A binder to this site must cover nonpolar side chains while accommodating the charged groups and exposed loop backbone around them, all of which are otherwise content with water. The target is a glutathione peroxidase from Nitrobacteraceae, possibly a single domain of it. All structures and binding outcomes here are computational estimates, and none has been measured.

Target sequence: MTETIENPPLPDRLSVDPRSPYYNEAVLQRDVGIRFKGAEKSNVEEYCVSEGWVRVPAGAAKDRHGNPLLIKLSGEVEPYYRD

Starting minibinder, 94 residues: SKKRRRILIEGKNIIRRVVRELRKAGISKKQINKFIKTGYKELKKISSDKKFLNISFKELAEKLLGQILQGEPGFSMKDLFAVKKFEAEVIANQ

The two are predicted to dock like this:
């Protein structure tokens, strides 16, 4: 396990949702940036590098409970730590 | 009405607490102001809708935080994590 003062390895898949098995507080406390299809992407709630997608809100769309509807966008994902 | 007033008071409190966390995370004043504007717009909409008169504090928090984050953003995963963590803490304490 790396020391807390160093950035941990970026996981293949990461989610901001504490109910997700891919939630990782140690990583999420760092300033993680996402490049998607070669451009900076904001509002990424989950990513997967090996499968090539990001999960983002679908504009103003809502599910039946009134929560934001998330969609997967397929493409090359490059997570990185911002300095 | 009392129920509408309750929703407005609770919703404003939720927004204020999230704004505090966003400031701690270093979110710009411009983005915070947009967050506040979007939050009050959604809160007014919820408070005026008869189907939400008995909305729980948990459901109100989930709807407000979800709608605000869908606004015009530049939120990083760290920002989203901070808001989601706060939402989970609110749910656990209510």
């Amino acid at each position: 396990m790396t020391e807390t003062i160093e950035n941990p390895p970026l996981p293949d898949r990461l989610s901001v949702d504490p109910r997700s098995p891919y939630y990782n507080e140690a990583v999420l406390q760092r300033d993680v940036g996402i490049r998607f299809k070669g451009a900076e992407k904001s509002n990424v709630e989950e990513y997967c590098v090996s499968e090539g997608w990001v999960r983002v809100p679908a504009g103003a769309a809502k599910d039946r409970h009134g929560n934001p509807l998330l969609i997967k966008l397929s493409g090359e994902v490059e997570p990185y730590y911002r300095d | 009405s009392k129920k509408r007033r309750r929703i407005l008071i609770e919703g404003k409190n939720i927004i204020r607490r999230v704004v505090r966390e966003l400031r701690k995370a270093g979110i710009s004043k411009k983005q915070i102001n947009k967050f506040i504007k979007t939050g009050y717009k959604e809160l007014k909409k919820i408070s005026s809708d008869k189907k939400f008169l008995n909305i729980s504090f948990k459901e109100l928090a989930e709807k407000l935080l979800g709608q605000i984050l869908q606004g015009e953003p530049g939120f990083s995963m760290k920002d989203l994590f901070a808001v989601k963590k706060f939402e989970a803490e609110v749910i656990a304490n209510q």

The starting design has no reliably predicted position on the target. Each mutant is made from, and compared with, the best design so far.

## Mutant 1

Q: What do Glu62→Asp in binder helix 3 and Phe81→Leu in helix 4 do?

A: They are predicted to be harmless but bring no gain, so the starting design stays. One shortens an acid and the other swaps a ring for a branched hydrocarbon. Neither design docks convincingly, leaving no contacts to compare.

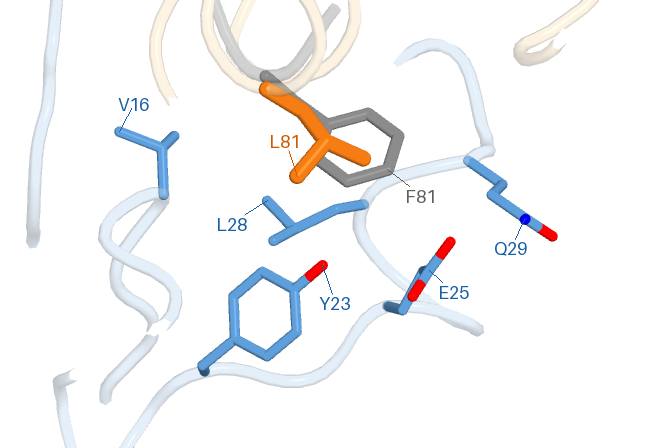
Phe81→Leu near target Val16, Tyr23, Glu25, Leu28 and Gln29, with the old side chain gray, the new one orange and target residues blue. Throughout, dashed lines are the polar contacts of just the one model drawn; the text follows the consensus of the predictions, so the two can differ.

## Mutant 2

Q: How does the binder fare with Gln70→Ser in helix 3 and Phe75→Met in the following loop?

A: It is far superior by the score, and both mutations carry forward. A defined pose appears: Ser70 hydrogen-bonds to target Lys62 and rests against target Pro68, while the Met75 backbone hydrogen-bonds with target Asn43. The shorter serine may let the helix approach more closely, though neither mutation is tested alone.

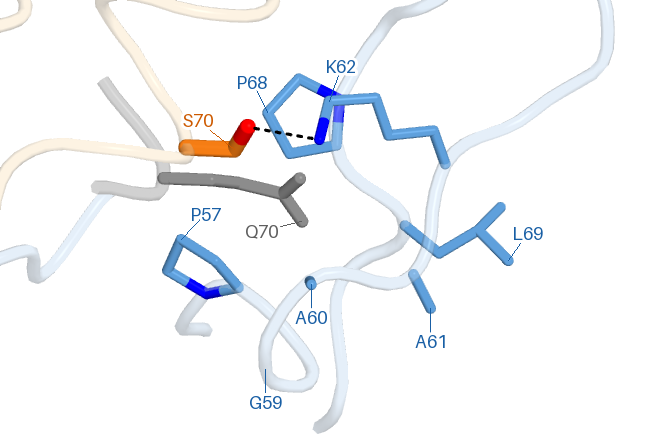
Gln70→Ser near target Pro57, Gly59, Lys62 and Pro68.

## Mutant 3

Q: What follows from shortening two binder acids, Glu62→Asp in helix 3 and Glu87→Asp in helix 4?

A: The pair is predicted to be harmful and is dropped. Glu62 grazes target His65 and Gly66, and Glu87 grazes target Asn67, whereas neither aspartate keeps a steady contact. The lost reach may matter, even though binder Ala88 now meets target Pro18.

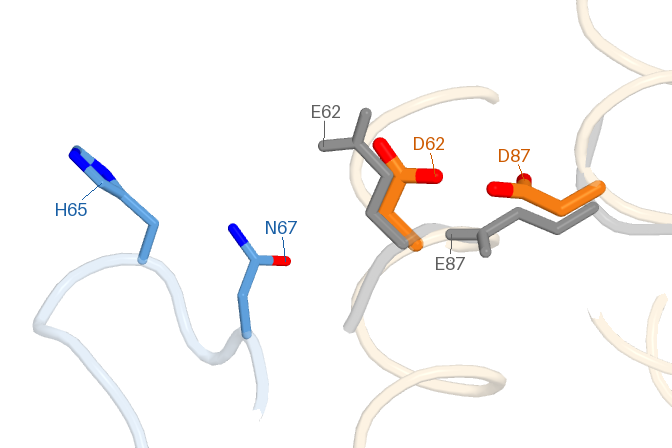
Glu62→Asp and Glu87→Asp with target His65 and Asn67.

## Mutant 4

Q: What happens with Glu62→Gln and, in binder helix 4, Lys84→Phe?

A: This mutant is inferior by the score and is set aside. Phe84 still lies against target Val16, but replaces lysine's salt bridge to target Glu45 with simple packing. Gln62 loses the faint contacts of Glu62. A nonpolar ring is plausibly a poorer neighbour for a carboxylate.

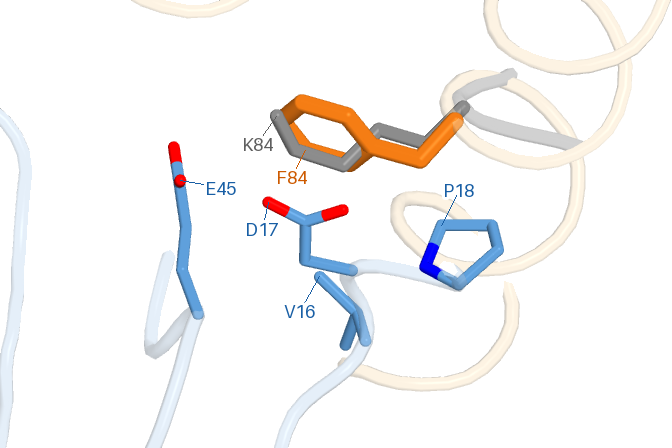
Lys84→Phe near target Val16, Asp17, Pro18 and Glu45.

## Mutant 5

Q: What is the effect of Gly74→Asn in the binder loop together with Lys84→Met?

A: The combination is predicted to be very harmful and is discarded. Beforehand, the Gly74 backbone hydrogen-bonds to target Ser42 and Asn43, and Lys84 pairs with target Glu45. Afterwards the binder cannot be placed reliably. The loop may need backbone angles that glycine adopts easily, although the lost charge could also contribute.

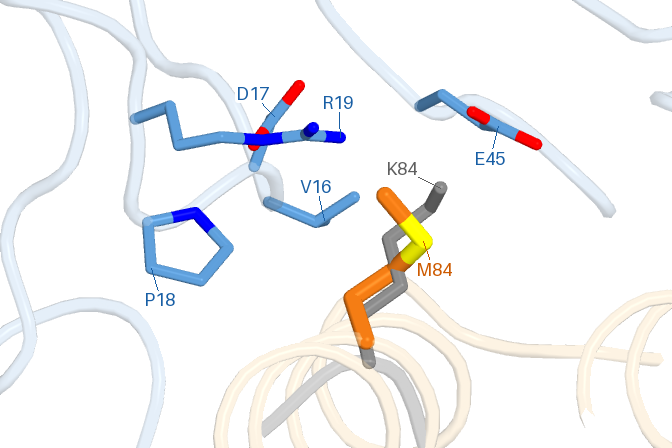
Lys84→Met near target Val16, Pro18, Arg19 and Glu45.

## Mutant 6

Q: How do the binder mutations Glu62→Pro and Lys84→Leu turn out?

A: By the score they are far inferior, and neither is kept. The pose becomes uncertain. Proline lacks the amide hydrogen that a helix uses and may distort helix 3, while leucine cannot reproduce the salt bridge from Lys84 to target Glu45.

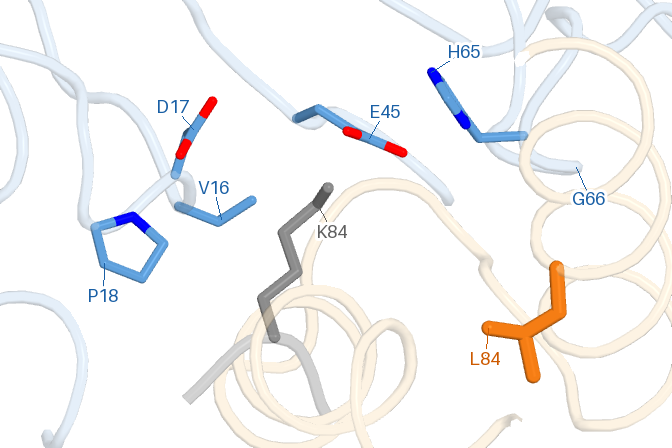
Lys84→Leu, laid onto the earlier design's pose, near target Val16, Asp17, Pro18 and Glu45.

## Mutant 7

Q: What comes of Leu69→Lys in binder helix 3 and Met77→Phe in helix 4?

A: They are predicted to be severely harmful and are rejected. Leu69 touches target Pro68, and Met77 nestles among target Leu14, Val16, Leu28, Ile34 and Tyr47, but the mutant has no dependable pose. A rigid ring may not fit a pocket that flexible methionine fills, or the new charge may be unwelcome beside proline.

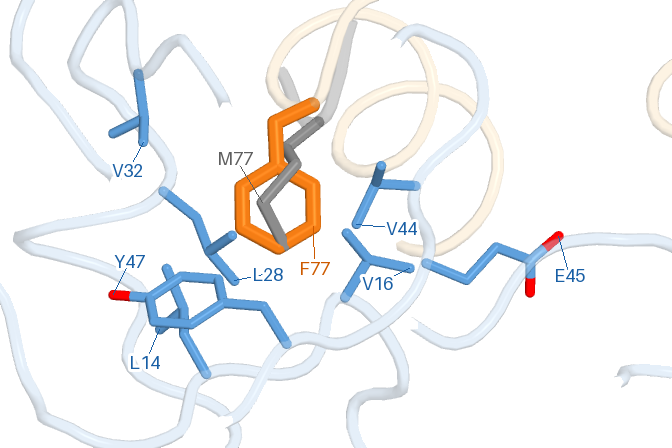
Met77→Phe among target Leu14, Val16, Leu28, Val32 and Tyr47.

## Mutant 8

Q: What about Gly66→Ala in binder helix 3, with Met75→Phe restoring the original loop residue?

A: This pair is predicted to be helpful and becomes the best design so far. Ala66 sits against target Pro68, which glycine only brushed. Phe75 keeps the backbone hydrogen bonds to target Asn43 and adds packing there. Elsewhere, binder Lys63 hydrogen-bonds to the backbone of target Gly66, the binder Leu69 backbone bonds to target Asn43, and binder Ser70 meets target Pro57. Alanine may both steady the helix and fill a small gap. Evidently the pose does not require Met75.

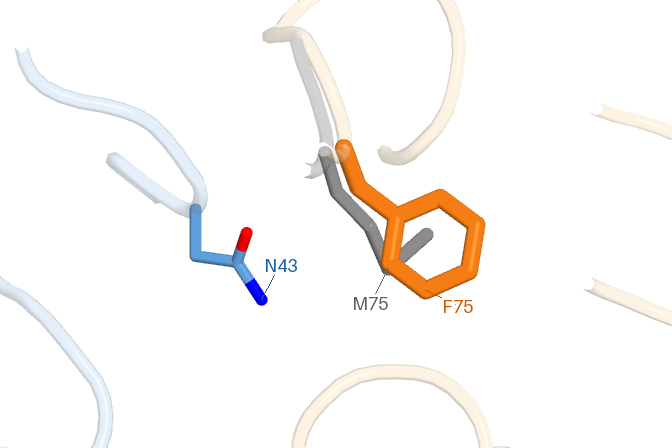
Met75→Phe beside target Asn43.

## Mutant 9

Q: How does binder helix 4 respond to Phe81→Tyr and Lys84→Tyr?

A: The change is predicted to be harmless, roughly level by the score, and is not adopted. Tyr81 retains the packing against target Tyr23, Glu25, Leu28 and Gln29, adding hydrogen bonds to that Glu25 and Gln29. Tyr84 stays on target Val16 and exchanges the salt bridge to target Glu45 for a hydrogen bond. The new bonds may only repay the cost of taking polar groups out of water.

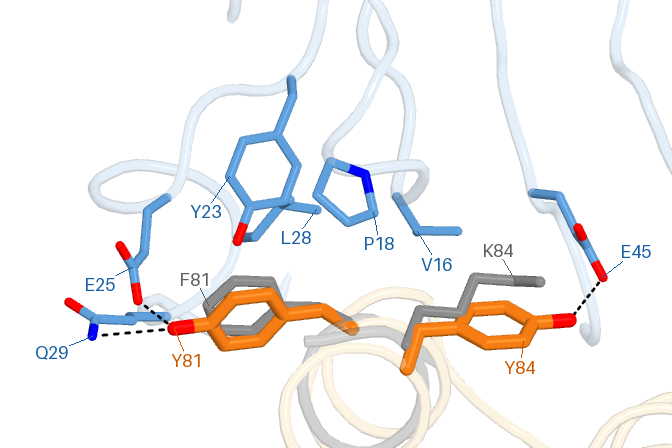
Phe81→Tyr and Lys84→Tyr with target Val16, Tyr23, Glu25, Leu28, Gln29 and Glu45.

## Mutant 10

Q: Where do Leu69→Phe in helix 3 and Lys85→Glu in helix 4 leave the binder?

A: It is far inferior by the score, so both are dropped. The Leu69 backbone had bonded to target Asn43, and Lys85 had formed a salt bridge with target Glu25. Now no trustworthy pose emerges. Reversing the charge probably sets acid against acid, though extra bulk at position 69 could also be responsible.

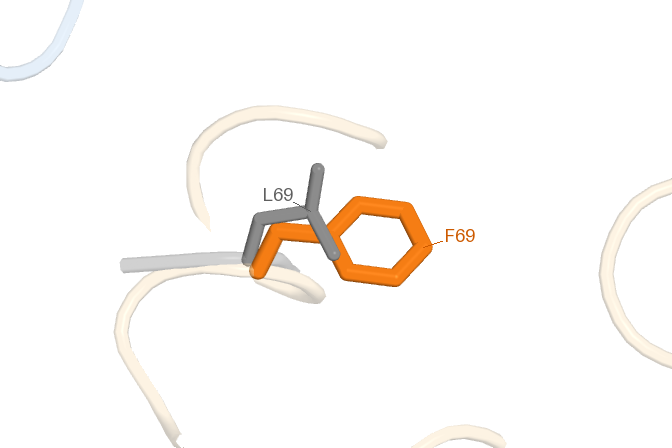
Leu69→Phe, laid onto the earlier design's pose, with no target residue close enough to draw.

## Mutant 11

Q: What do Pro73→Glu and Phe75→Trp do in the binder loop?

A: They make a design that is superior by the score, and both carry forward. Glu73 only skims target Ser42 and Asn43, as proline did, and Trp75 repeats phenylalanine's backbone bonds and packing with target Asn43. These unchanged contacts do not explain the gain.

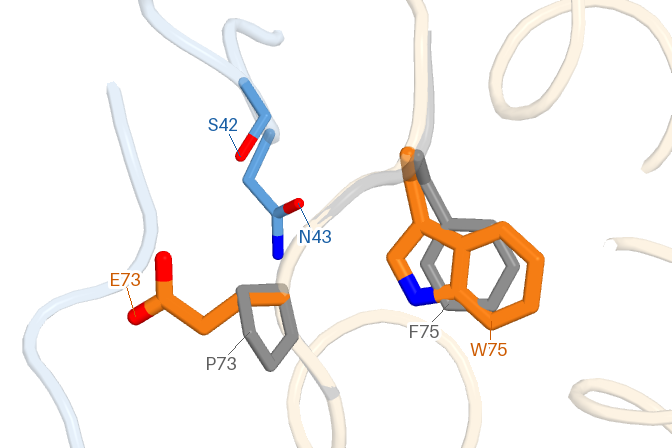
Phe75→Trp and Pro73→Glu beside target Ser42 and Asn43.

## Mutant 12

Q: What results from Phe57→Lys in binder helix 3 plus Trp75→Phe?

A: The result is predicted to be very harmful and is not kept. Phe75 holds the backbone bonds to target Asn43 but loses the packing, while binder Gln67 gains a hydrogen bond to target Lys62. Position 57 has no steady target contact in either form, so any effect there may come through the binder's own fold.

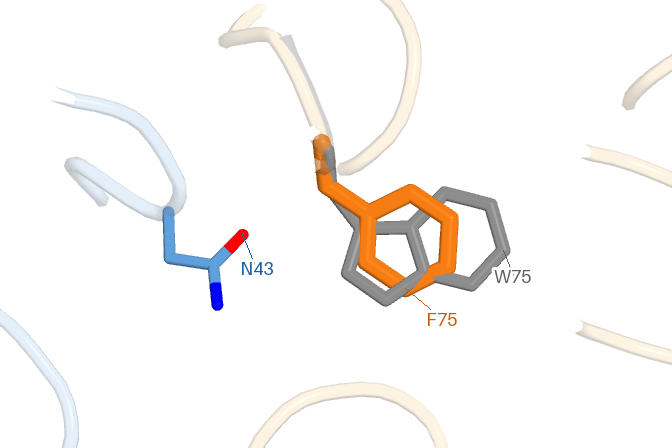
Trp75→Phe beside target Asn43.

## Mutant 13

Q: How do Glu72→Thr in the binder loop and Leu80→Ala in helix 4 fare?

A: Together they are predicted to be helpful, giving a new best design so far. Thr72 preserves a backbone hydrogen bond to target Asn43. Leu80 touched target Val16, Asn43 and Glu45, whereas Ala80 touches only the valine. Binder Trp75 now extends over target Val44, Glu45 and Pro57, which suggests that alanine makes room for its ring.

Other contacts shift too. Binder Glu62 gains a salt bridge to target Arg19, binder Lys63 a hydrogen bond to target Asn67, and binder Gln67 packing against target Lys62. The backbone bonds from binder Leu69 to target Asn43 and from binder Gly74 to target Ser42 disappear, as does the bridge from binder Lys84 to target Glu45.

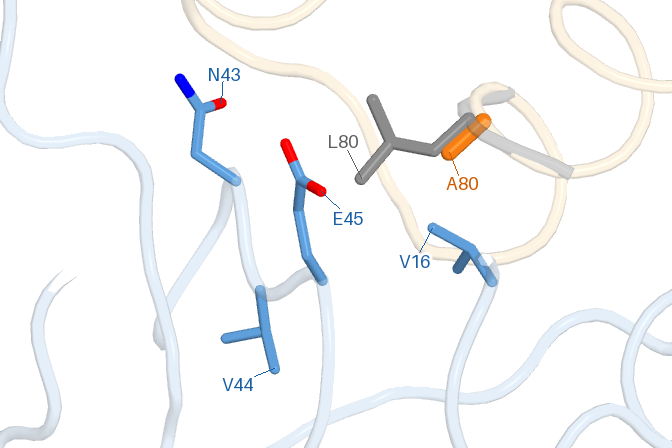
Leu80→Ala near target Val16, Asn43, Val44 and Glu45.

## Mutant 14

Q: What if Trp75→Phe and Ala80→Leu return two binder positions to their starting residues?

A: The mutant is far inferior by the score and is discarded. Leu80 regains target Asn43 and Glu45, but Phe75 does not reach target Val44, Glu45 or Pro57. Although binder Gly74 recovers its bond to target Ser42, the losses include binder Glu62's bridge to target Arg19. A large ring with a small neighbour seems to fill this space better.

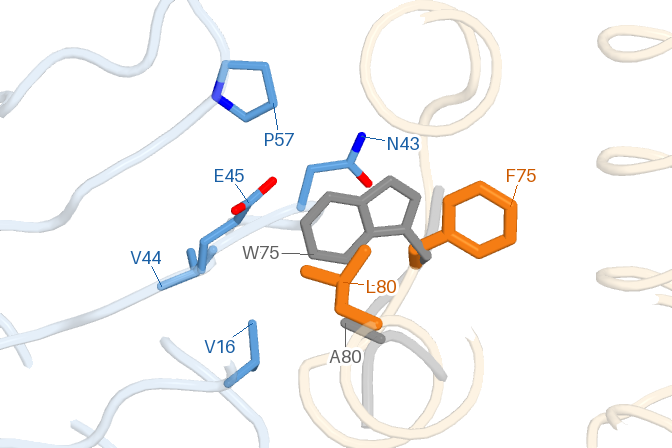
Trp75→Phe and Ala80→Leu with target Val16, Asn43, Val44, Glu45 and Pro57.

## Mutant 15

Q: And if Trp75→Phe is paired with Lys84→Arg in binder helix 4?

A: This is predicted to be harmful, and neither mutation stays. Where Lys84 leaned on target Pro18, Arg84 contacts target Val16 and forms a salt bridge with target Glu45. However, Phe75 again gives up target Val44, Glu45 and Pro57, and binder Lys78 leaves target Arg30 and Asp31. The bridge apparently cannot make up for the lost packing.

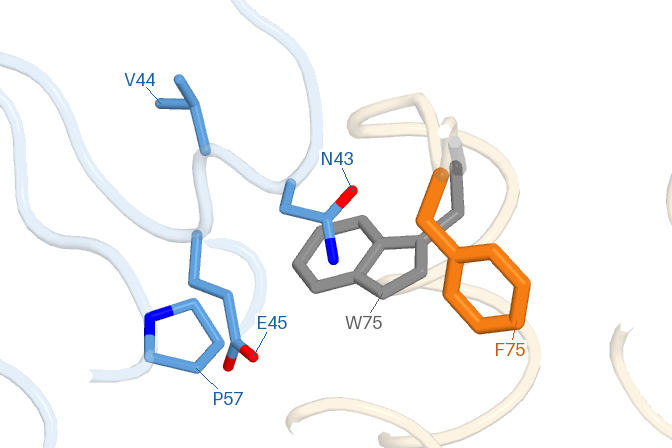
Trp75→Phe near target Asn43, Val44, Glu45 and Pro57.

## Mutant 16

Q: What is the outcome of Glu42→His in binder helix 2 and Lys78→Tyr in helix 4?

A: Predicted to be strongly harmful, the pair is rejected. His42 loses a glancing contact with target Lys62. Lys78 runs along target Gln29, Arg30 and Asp31, but Tyr78 keeps only the glutamine. Binder Trp75 also slips off target Val44, Glu45 and Pro57, while binder Gln67 bonds to the backbone of target Gly66. Flexible lysine may follow this polar edge better than a stiff ring.

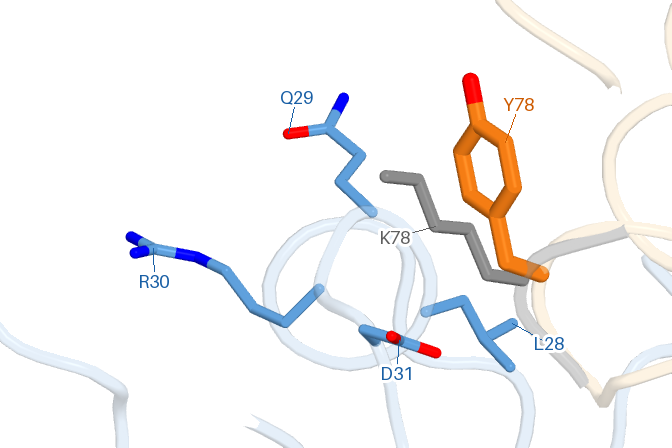
Lys78→Tyr near target Leu28, Gln29, Arg30 and Asp31.

## Mutant 17

Q: How does the binder loop take Glu73→Leu and Trp75→His?

A: The mutant is greatly inferior by the score and is dropped. Glu73 had scarcely met target Asn43, while Trp75 covered target Asn43, Val44, Glu45 and Pro57. With the mutations, the binder's placement becomes unreliable. Histidine may be too small and polar for that surface, and leucine may suit the loop poorly.

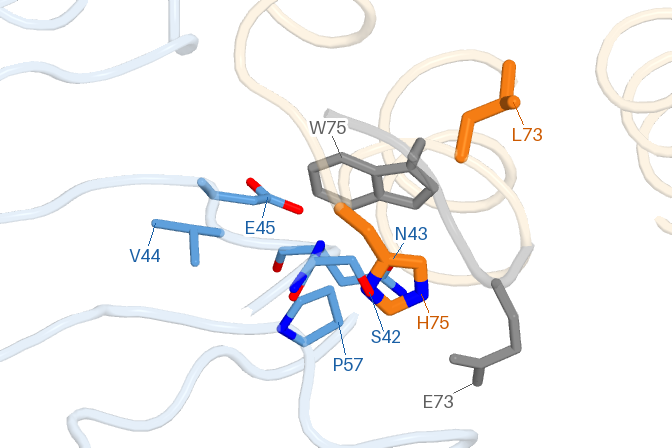
Trp75→His and Glu73→Leu, laid onto the earlier design's pose, near target Ser42, Asn43, Val44, Glu45 and Pro57.

## Mutant 18

Q: What happens at the same positions with Glu73→Ser and Trp75→Tyr?

A: These are predicted to be harmless, with about equal standing, so the best design so far stays. Ser73 remains at the fringe of target Asn43. Tyr75 keeps the backbone bonds, packs against target Asn43 and Glu45, and hydrogen-bonds to the latter. That bond may offset the ring's lost contact with target Val44 and Pro57, and helix 3's lost interactions with target Arg19, Lys62 and Asn67.

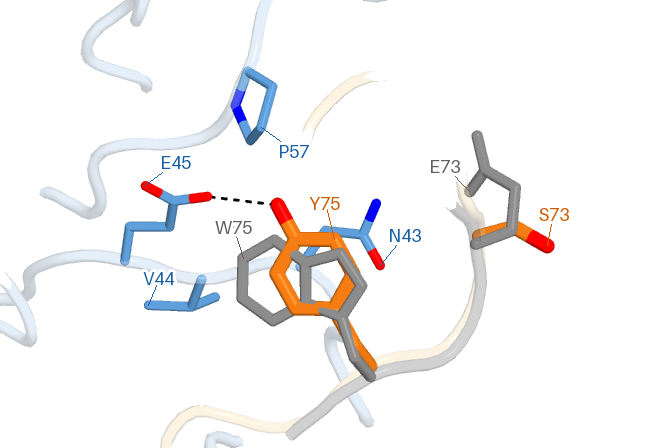
Trp75→Tyr and Glu73→Ser near target Asn43, Val44, Glu45 and Pro57.

## The overall best design

Mutant 13 is the overall best, far superior to the start by the score and with a confidently predicted interface. It carries Gly66→Ala, Gln70→Ser, Glu72→Thr, Pro73→Glu, Phe75→Trp and Leu80→Ala.

Final sequence: SKKRRRILIEGKNIIRRVVRELRKAGISKKQINKFIKTGYKELKKISSDKKFLNISFKELAEKLLAQILSGTEGWSMKDAFAVKKFEAEVIANQ

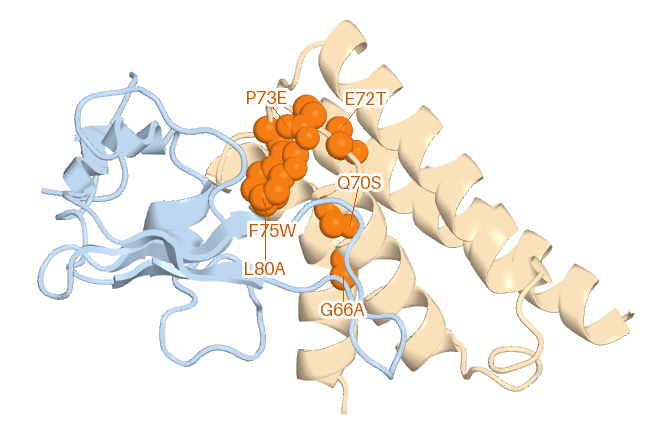
The whole final complex, with the target pale blue, the binder pale orange and side chains that differ from the start as orange spheres.

## What this target wants

The predictions favor a nonpolar centre on binder helix 4. Met77 occupies the pocket formed by target Leu14, Val16, Leu28, Ile34 and Tyr47, and an aromatic residue at 81 lies against target Tyr23 and Leu28. In the binder loop, the backbones of Thr72, Gly74 and Trp75 hydrogen-bond to target Asn43. Tryptophan is favored at 75, with a small alanine at 80, and tyrosine does comparably alongside Ser73. On helix 3, small Ala66 and Ser70 fit against target Pro68. At the rim, the predictions favor long acids at binder positions 62 and 87, facing target Arg19, and lysines at 78 and 85.

Because the mutations come in pairs, the cautions are tentative. The predictions disfavor binders with proline at 62, a replacement for Gly74 or Leu69, lysine at 57, rings at 77 or 78, a purely nonpolar residue at 84 or an acid at 85. Once Trp75 is in place, they also disfavor shrinking it to phenylalanine or histidine.